The target was a probable glycine cleavage system H protein from unclassified Candidatus Bathyarchaeota.

Target sequence: MGKIEEFDLPEELYYFEEGRSWAKIESDGRVRVGLSDIAVKMASDIIFIRLKPKNATVVQGKGFGTMESSKWVGPLKSPVAGTIVESNDSLTKNPANIVKDPYGEGWAVVIQPTNLEEDLKNLLHNTEQLTTWAKKERENLQNK

Starting nanobody, numbered sequentially along the chain: EVQLVESGGGLVQAGGSLRLSCVASGITIDEDFLAWYRQPPGNERDWVATIGPLKTLYADSVKGRFTVSRDNAKNTLYLQMNSLEPEDTATYYCWDFLEMIWGQGTLVTVSS

Backbone model:
Amino acid sequence: MGKIEEFDLPEELYYFEEGRSWAKIESDGRVRVGLSDIAVKMASDIIFIRLKPKNATVVQGKGFGTMESSKWVGPLKSPVAGTIVESNDSLTKNPANIVKDPYGEGWAVVIQPTNLEEDLKNLLHNTEQLTTWAKKERENLQNK
Amino acid sequence: EVQLVESGGGLVQAGGSLRLSCVASGITIDEDFLAWYRQPPGNERDWVATIGPLKTLYADSVKGRFTVSRDNAKNTLYLQMNSLEPEDTATYYCWDFLEMIWGQGTLVTVSS
Repeated sequence: MGKIEEFDLPEELYYFEEGRSWAKIESDGRVRVGLSDIAVKMASDIIFIRLKPKNATVVQGKGFGTMESSKWVGPLKSPVAGTIVESNDSLTKNPANIVKDPYGEGWAVVIQPTNLEEDLKNLLHNTEQLTTWAKKERENLQNK
Repeated sequence: EVQLVESGGGLVQAGGSLRLSCVASGITIDEDFLAWYRQPPGNERDWVATIGPLKTLYADSVKGRFTVSRDNAKNTLYLQMNSLEPEDTATYYCWDFLEMIWGQGTLVTVSS
């Protein structure tokens, strides 16, 4: 149900293409954020994750953390603007949870959003958008 | 307000050395991933080096000649450049991965 072009992309989530991150709007209006299966497959291995702490402010497309693999380092780009209300401290100790369970225990931060309606316009959500994105990223992975 | 300010650029003869500084304000850099990039005249920015909490990575073109370090007490990133060659001529920028910001750059000119 969530498999698209060999990637696991649950269709109920929003995705930020530039950051390869996912956003889940929770019933209380907060937004749970993590790295998508595409990000996991592009990174291959994840050695180190550092997350911004509780009360830090983020903007759509700016970093909520950093990730290091064996060959490169990059920012973890936020799908939405807001204030971080929780950070998953377990990822610093066990980044493998992102690989094992990217949409569950691999969650990274929870954000109290400040510009959600506008931010959602820049996110991918429906099957057609996800399929187009997945095909593009499959090509990127082949050229890795 | 987060800012990165590079300094230490100038004119140097081939074979010489320079030390560049990147002073950060508005953030503490002691556990950040930071990088040096350079932009040769008329060209795009090229990656030079990245420093993280545990290790440092270098572009092949600068390995053995350039060294990145940081001084947490001064909140400053350094690039020690030795055995400079004319192809090292560029504007050098520092970059913070977490905040995704650039400094304004410092020009290095290496004359033959």

All structures and outcomes were computed, and none was checked by experiment.

Design 1 made the binder edit L98W in CDR3 and ranked level with the start, which remained the running best. L98 had packed against target K52, G65 and T66. The larger tryptophan traded T66 for R50 and L51 and added a backbone hydrogen bond to K52, without a net gain.

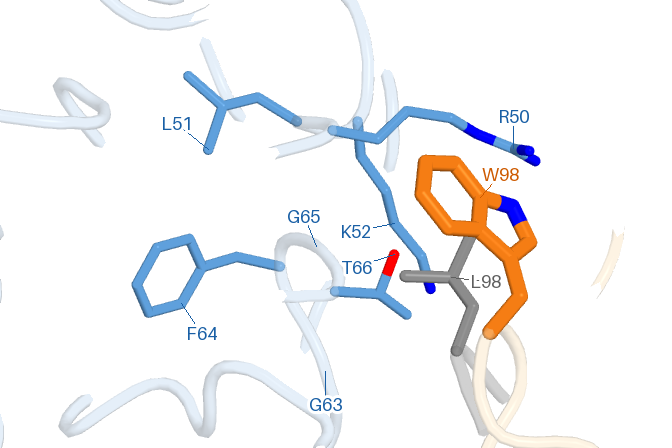
L98W beside target R50, L51, K52, G65 and T66, with the old side chain gray, the new one orange and target residues blue. Dashes in these pictures mark polar contacts in a single prediction; the text follows the consensus of the predictions, so the two can differ.

Design 2 combined L57F in CDR2 with E99S in CDR3 and was far inferior by the score. Binder L57 had made no lasting contact, while E99 had formed a salt bridge with target K52. Serine cannot supply that charge, but no reliable binding pose emerged, and neither edit could be singled out.

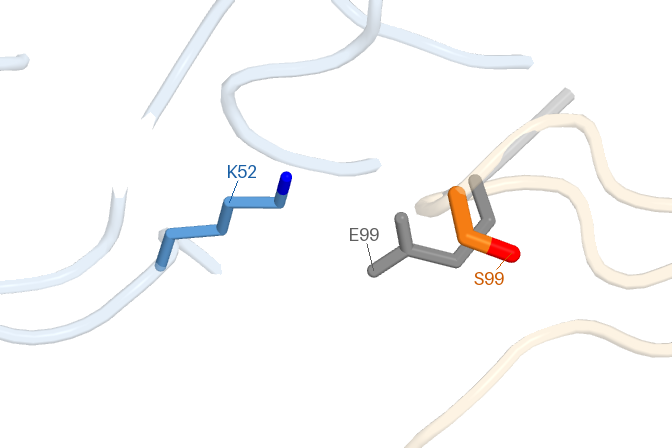
E99S beside target K52.

Design 3 paired F33G in CDR1 with L98F, and the modelled interaction got weaker. Binder F33 had lain against target F48, T66, E68 and V73, whereas glycine only grazed T66. F98 kept leucine's contacts and added R50, but the salt bridge from binder K55 to target E68 disappeared. The lost packing may have mattered, though the two edits were confounded.

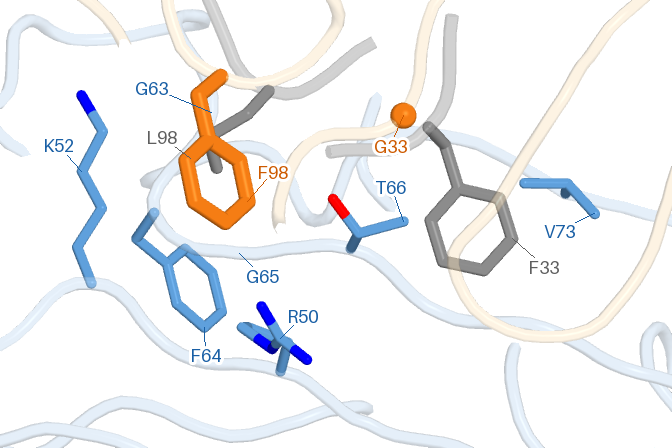
L98F and F33G near target R50, K52, G65, T66 and V73.

Design 4, E31W in CDR1, ranked worse. Glutamate had only brushed target R50, while tryptophan packed against F48 and R50 and made a backbone hydrogen bond to R50. These added contacts did not explain the decline.

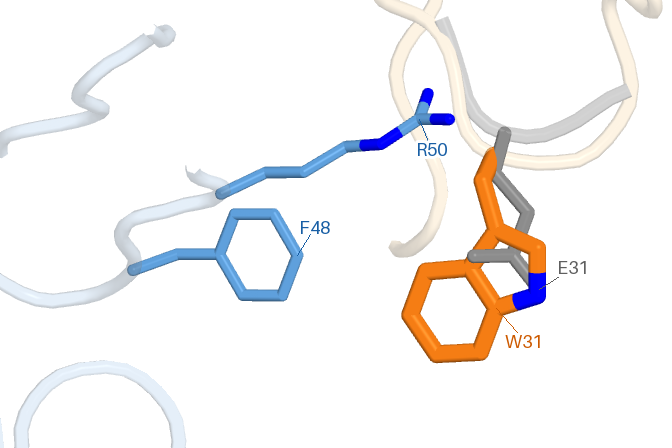
E31W beside target F48 and R50.

Design 5 carried E31K and L57Y and left predicted binding about the same. Binder K31 stayed at the fringe of target R50, as glutamate had. Y57 gained a hydrogen bond to target E68 while binder K55 lost its salt bridge to it, possibly an even exchange. The start remained the running best.

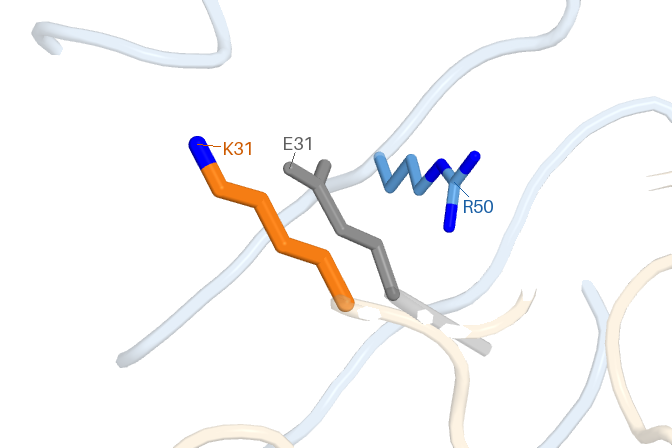
E31K beside target R50.

Design 6 joined P53L in CDR2 with L98E and ranked far worse. Binder P53 had rested on target F48, and L98 on K52, G65 and T66. Losing proline's rigidity or putting a charge at a packing site could each have been costly, but without a dependable pose the cause stayed open.

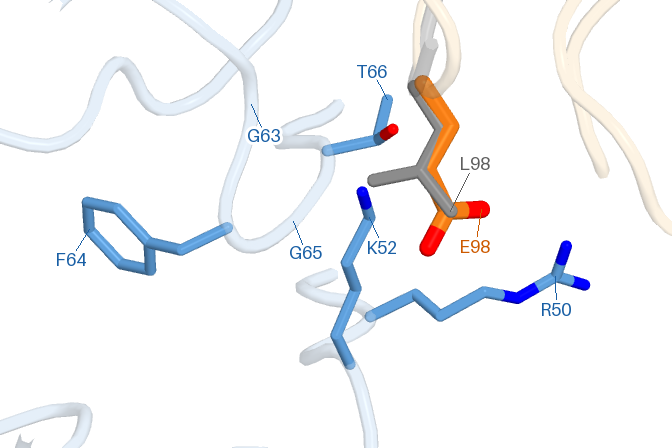
L98E near target R50, K52, G65 and T66.

Design 7 combined L54R in CDR2 with L98W and was superior by the score, becoming the running best. W98 repeated its contacts from design 1. Binder L54 had made no persistent contact, and R54 only skimmed target F48. Meanwhile, binder P53 left F48 and E99 lost its bridge to target K52. Since L98W alone had been neutral, L54R evidently made the difference alongside it, although the contacts did not show how.

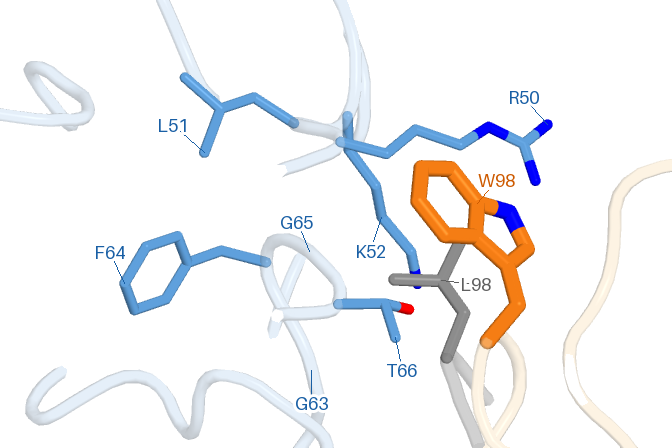
L98W beside target R50, L51, K52, G65 and T66.

Design 8 applied W98F to that running best and was predicted to weaken binding. Phenylalanine still packed against target R50, L51, K52 and G65, but the backbone hydrogen bond to K52 was gone. Tryptophan's larger ring may have held the loop where that bond could form, so W98 stayed.

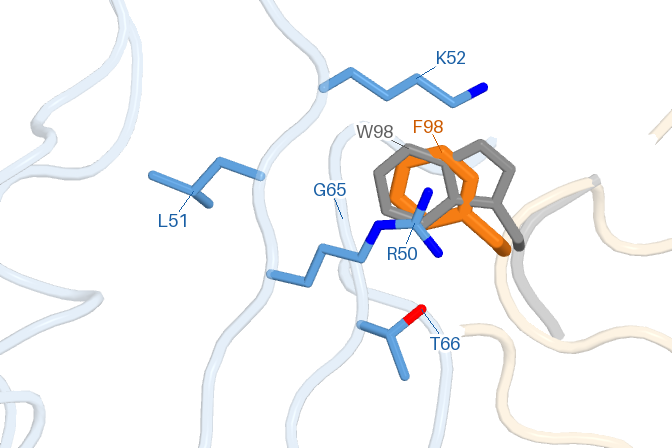
W98F beside target R50, L51, K52 and G65.

Design 9 introduced F97A in CDR3, and the modelled interaction got stronger. Phenylalanine had packed against target V73, G74 and P75, while alanine made only slight contact with T66, G74 and P75. Elsewhere, binder R54 gained a salt bridge to target E68, E31 packed against R50 and F33 against T66, although binder D32 lost a bridge to R50. Removing the ring perhaps let the other loops settle more favorably. This became the running best.

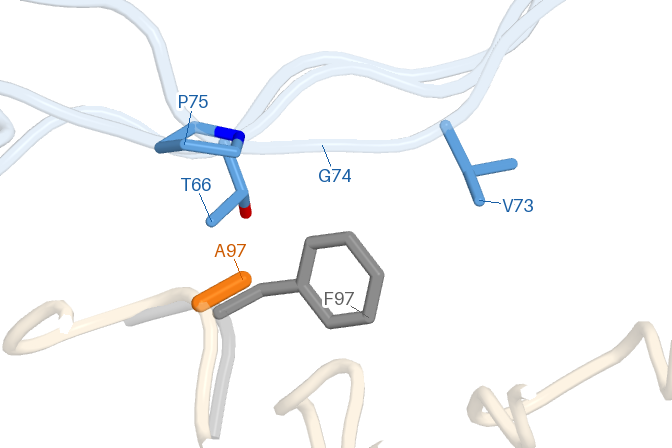
F97A beside target T66, V73, G74 and P75.

Design 10, K55Q in CDR2 with I101T in CDR3, ranked about the same and was not kept. Glutamine replaced lysine's salt bridge to target E68 with a hydrogen bond, preserving the packing there and the bond to the target S69 backbone. T101 gave up isoleucine's faint contact with target K62. A positive charge at binder position 55 thus appeared dispensable.

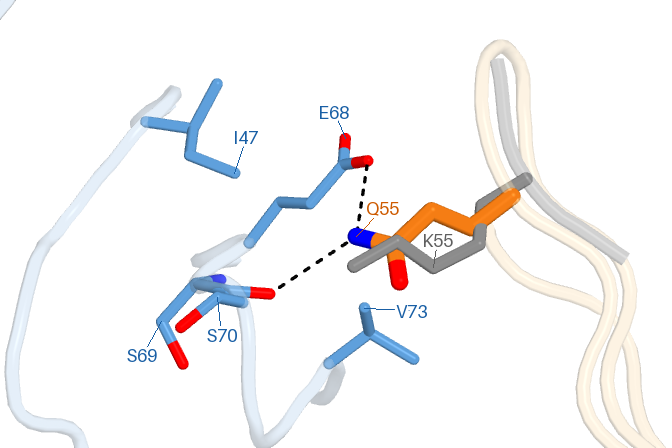
K55Q beside target E68, S69, S70 and V73.

Design 11, M100E in CDR3, was far inferior by the score. Methionine had packed against target K62, P75 and K77, with a backbone hydrogen bond to K62. Glutamate kept only P75 and bonded to the target G63 backbone, forming no salt bridge with either lysine. Binder R54 also lost its bridge to target E68, and K55 its bond to S69, so the cost may have come from a wider shift in this particular interface.

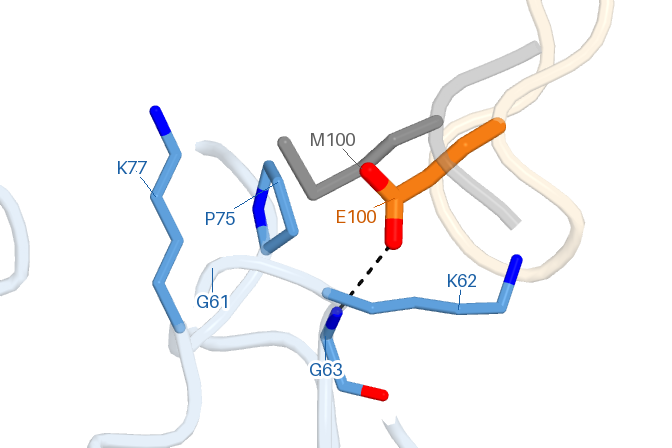
M100E near target K62, G63, P75 and K77.

Design 12, D32F in CDR1, was predicted to weaken binding. Phenylalanine packed against target R50, which aspartate had hardly reached, and binder E31 gained a salt bridge to R50. The contacts offered no clear reason for the loss.

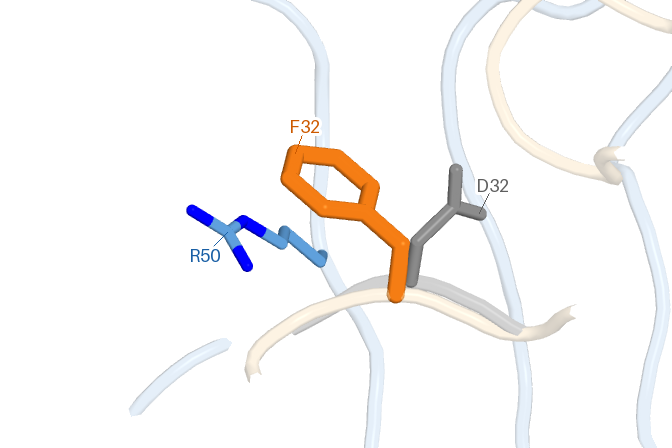
D32F beside target R50.

Design 13 made E31Y and D32G together and ranked far worse. Binder E31 had packed against target R50 and made a backbone hydrogen bond to it, but tyrosine only grazed R50, and G32 had no lasting contact. Binder R54 also lost its contact with target F48 and its bridge to E68. Removing both acids near the positive R50 may have loosened the fit.

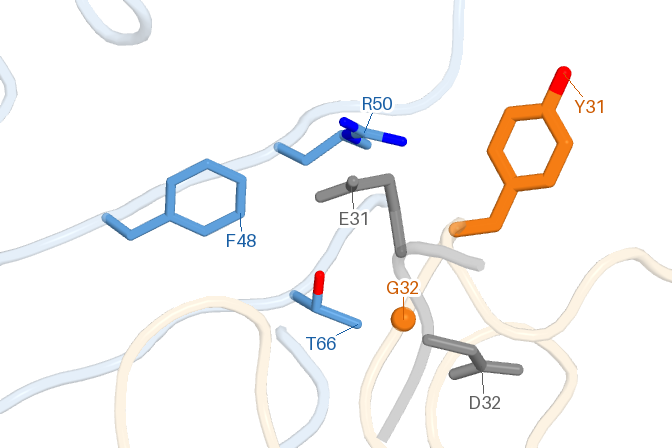
E31Y and D32G near target F48, R50 and T66.

Design 14 paired F33A with K55V and was predicted to strengthen binding, making it the running best. Binder F33 had covered target T66, E68 and V73, whereas alanine just brushed V73. Valine gave up lysine's salt bridge to E68 and bond to S69, but packed against E68 and V73 and made a backbone hydrogen bond to E68. Binder T50 now met target V73, P53 returned to F48, and D32 bridged to R50, while R54 and E99 lost their salt bridges. The smaller side chains may have let CDR2 sit closer, though neither edit was tested alone.

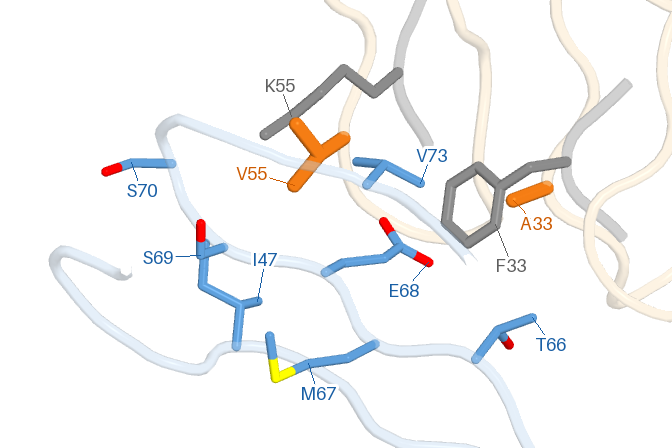
K55V and F33A near target T66, E68, S69 and V73.

Design 15 tried M100E on this background and ranked about the same, so M100 stayed. Glutamate lost methionine's contact with target K77 and again bonded to the G63 backbone, but this time kept both K62 and P75. Binder M100 had already lost its hydrogen bond to K62, and R54 its bridge to E68, which perhaps left less to disturb than in design 11.

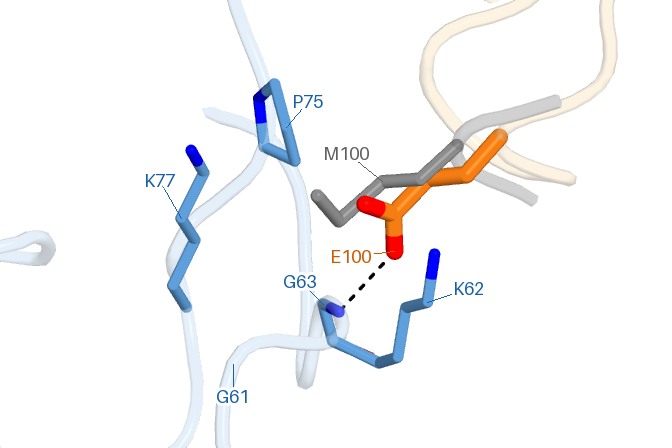
M100E near target K62, G63, P75 and K77.

The best overall was design 14, carrying F33A, L54R, K55V, F97A and L98W. It ranked far better than the start and had a confidently predicted interface.

Final sequence: EVQLVESGGGLVQAGGSLRLSCVASGITIDEDALAWYRQPPGNERDWVATIGPRVTLYADSVKGRFTVSRDNAKNTLYLQMNSLEPEDTATYYCWDAWEMIWGQGTLVTVSS

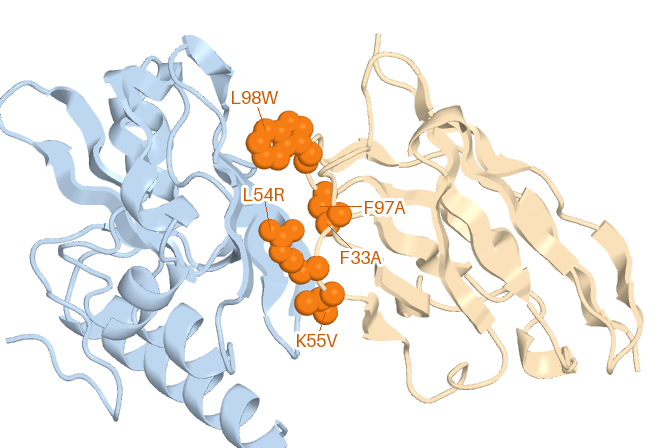
The final complex, with the target pale blue, the binder pale orange and side chains that differ from the start as orange spheres.

The predictions favored a binder that packed across the target's strands and made backbone hydrogen bonds to R50, K52 and E68. In CDR3, they preferred tryptophan to phenylalanine at 98, against target R50, L51, K52 and G65, and a small alanine at 97 over G74. Binder W95 lay on target P75, and methionine at 100 was the safer choice against K62, P75 and K77.

In CDR2, the favored arrangement placed P53 on target F48, arginine at 54 along I47, F48 and E68, and T50, V55 and L57 around V73, with valine at 55 accompanied by alanine at 33. In CDR1, it kept E31 and D32 beside target R50, although lysine at 31 was tolerated alongside L57Y.

The predictions argued against aromatic residues at binder 31 or 32, against the pairs F33G with L98F, L57F with E99S and P53L with L98E, and, depending on the background, against glutamate at 100. Extra bulk or an extra salt bridge was no guarantee of stronger predicted binding.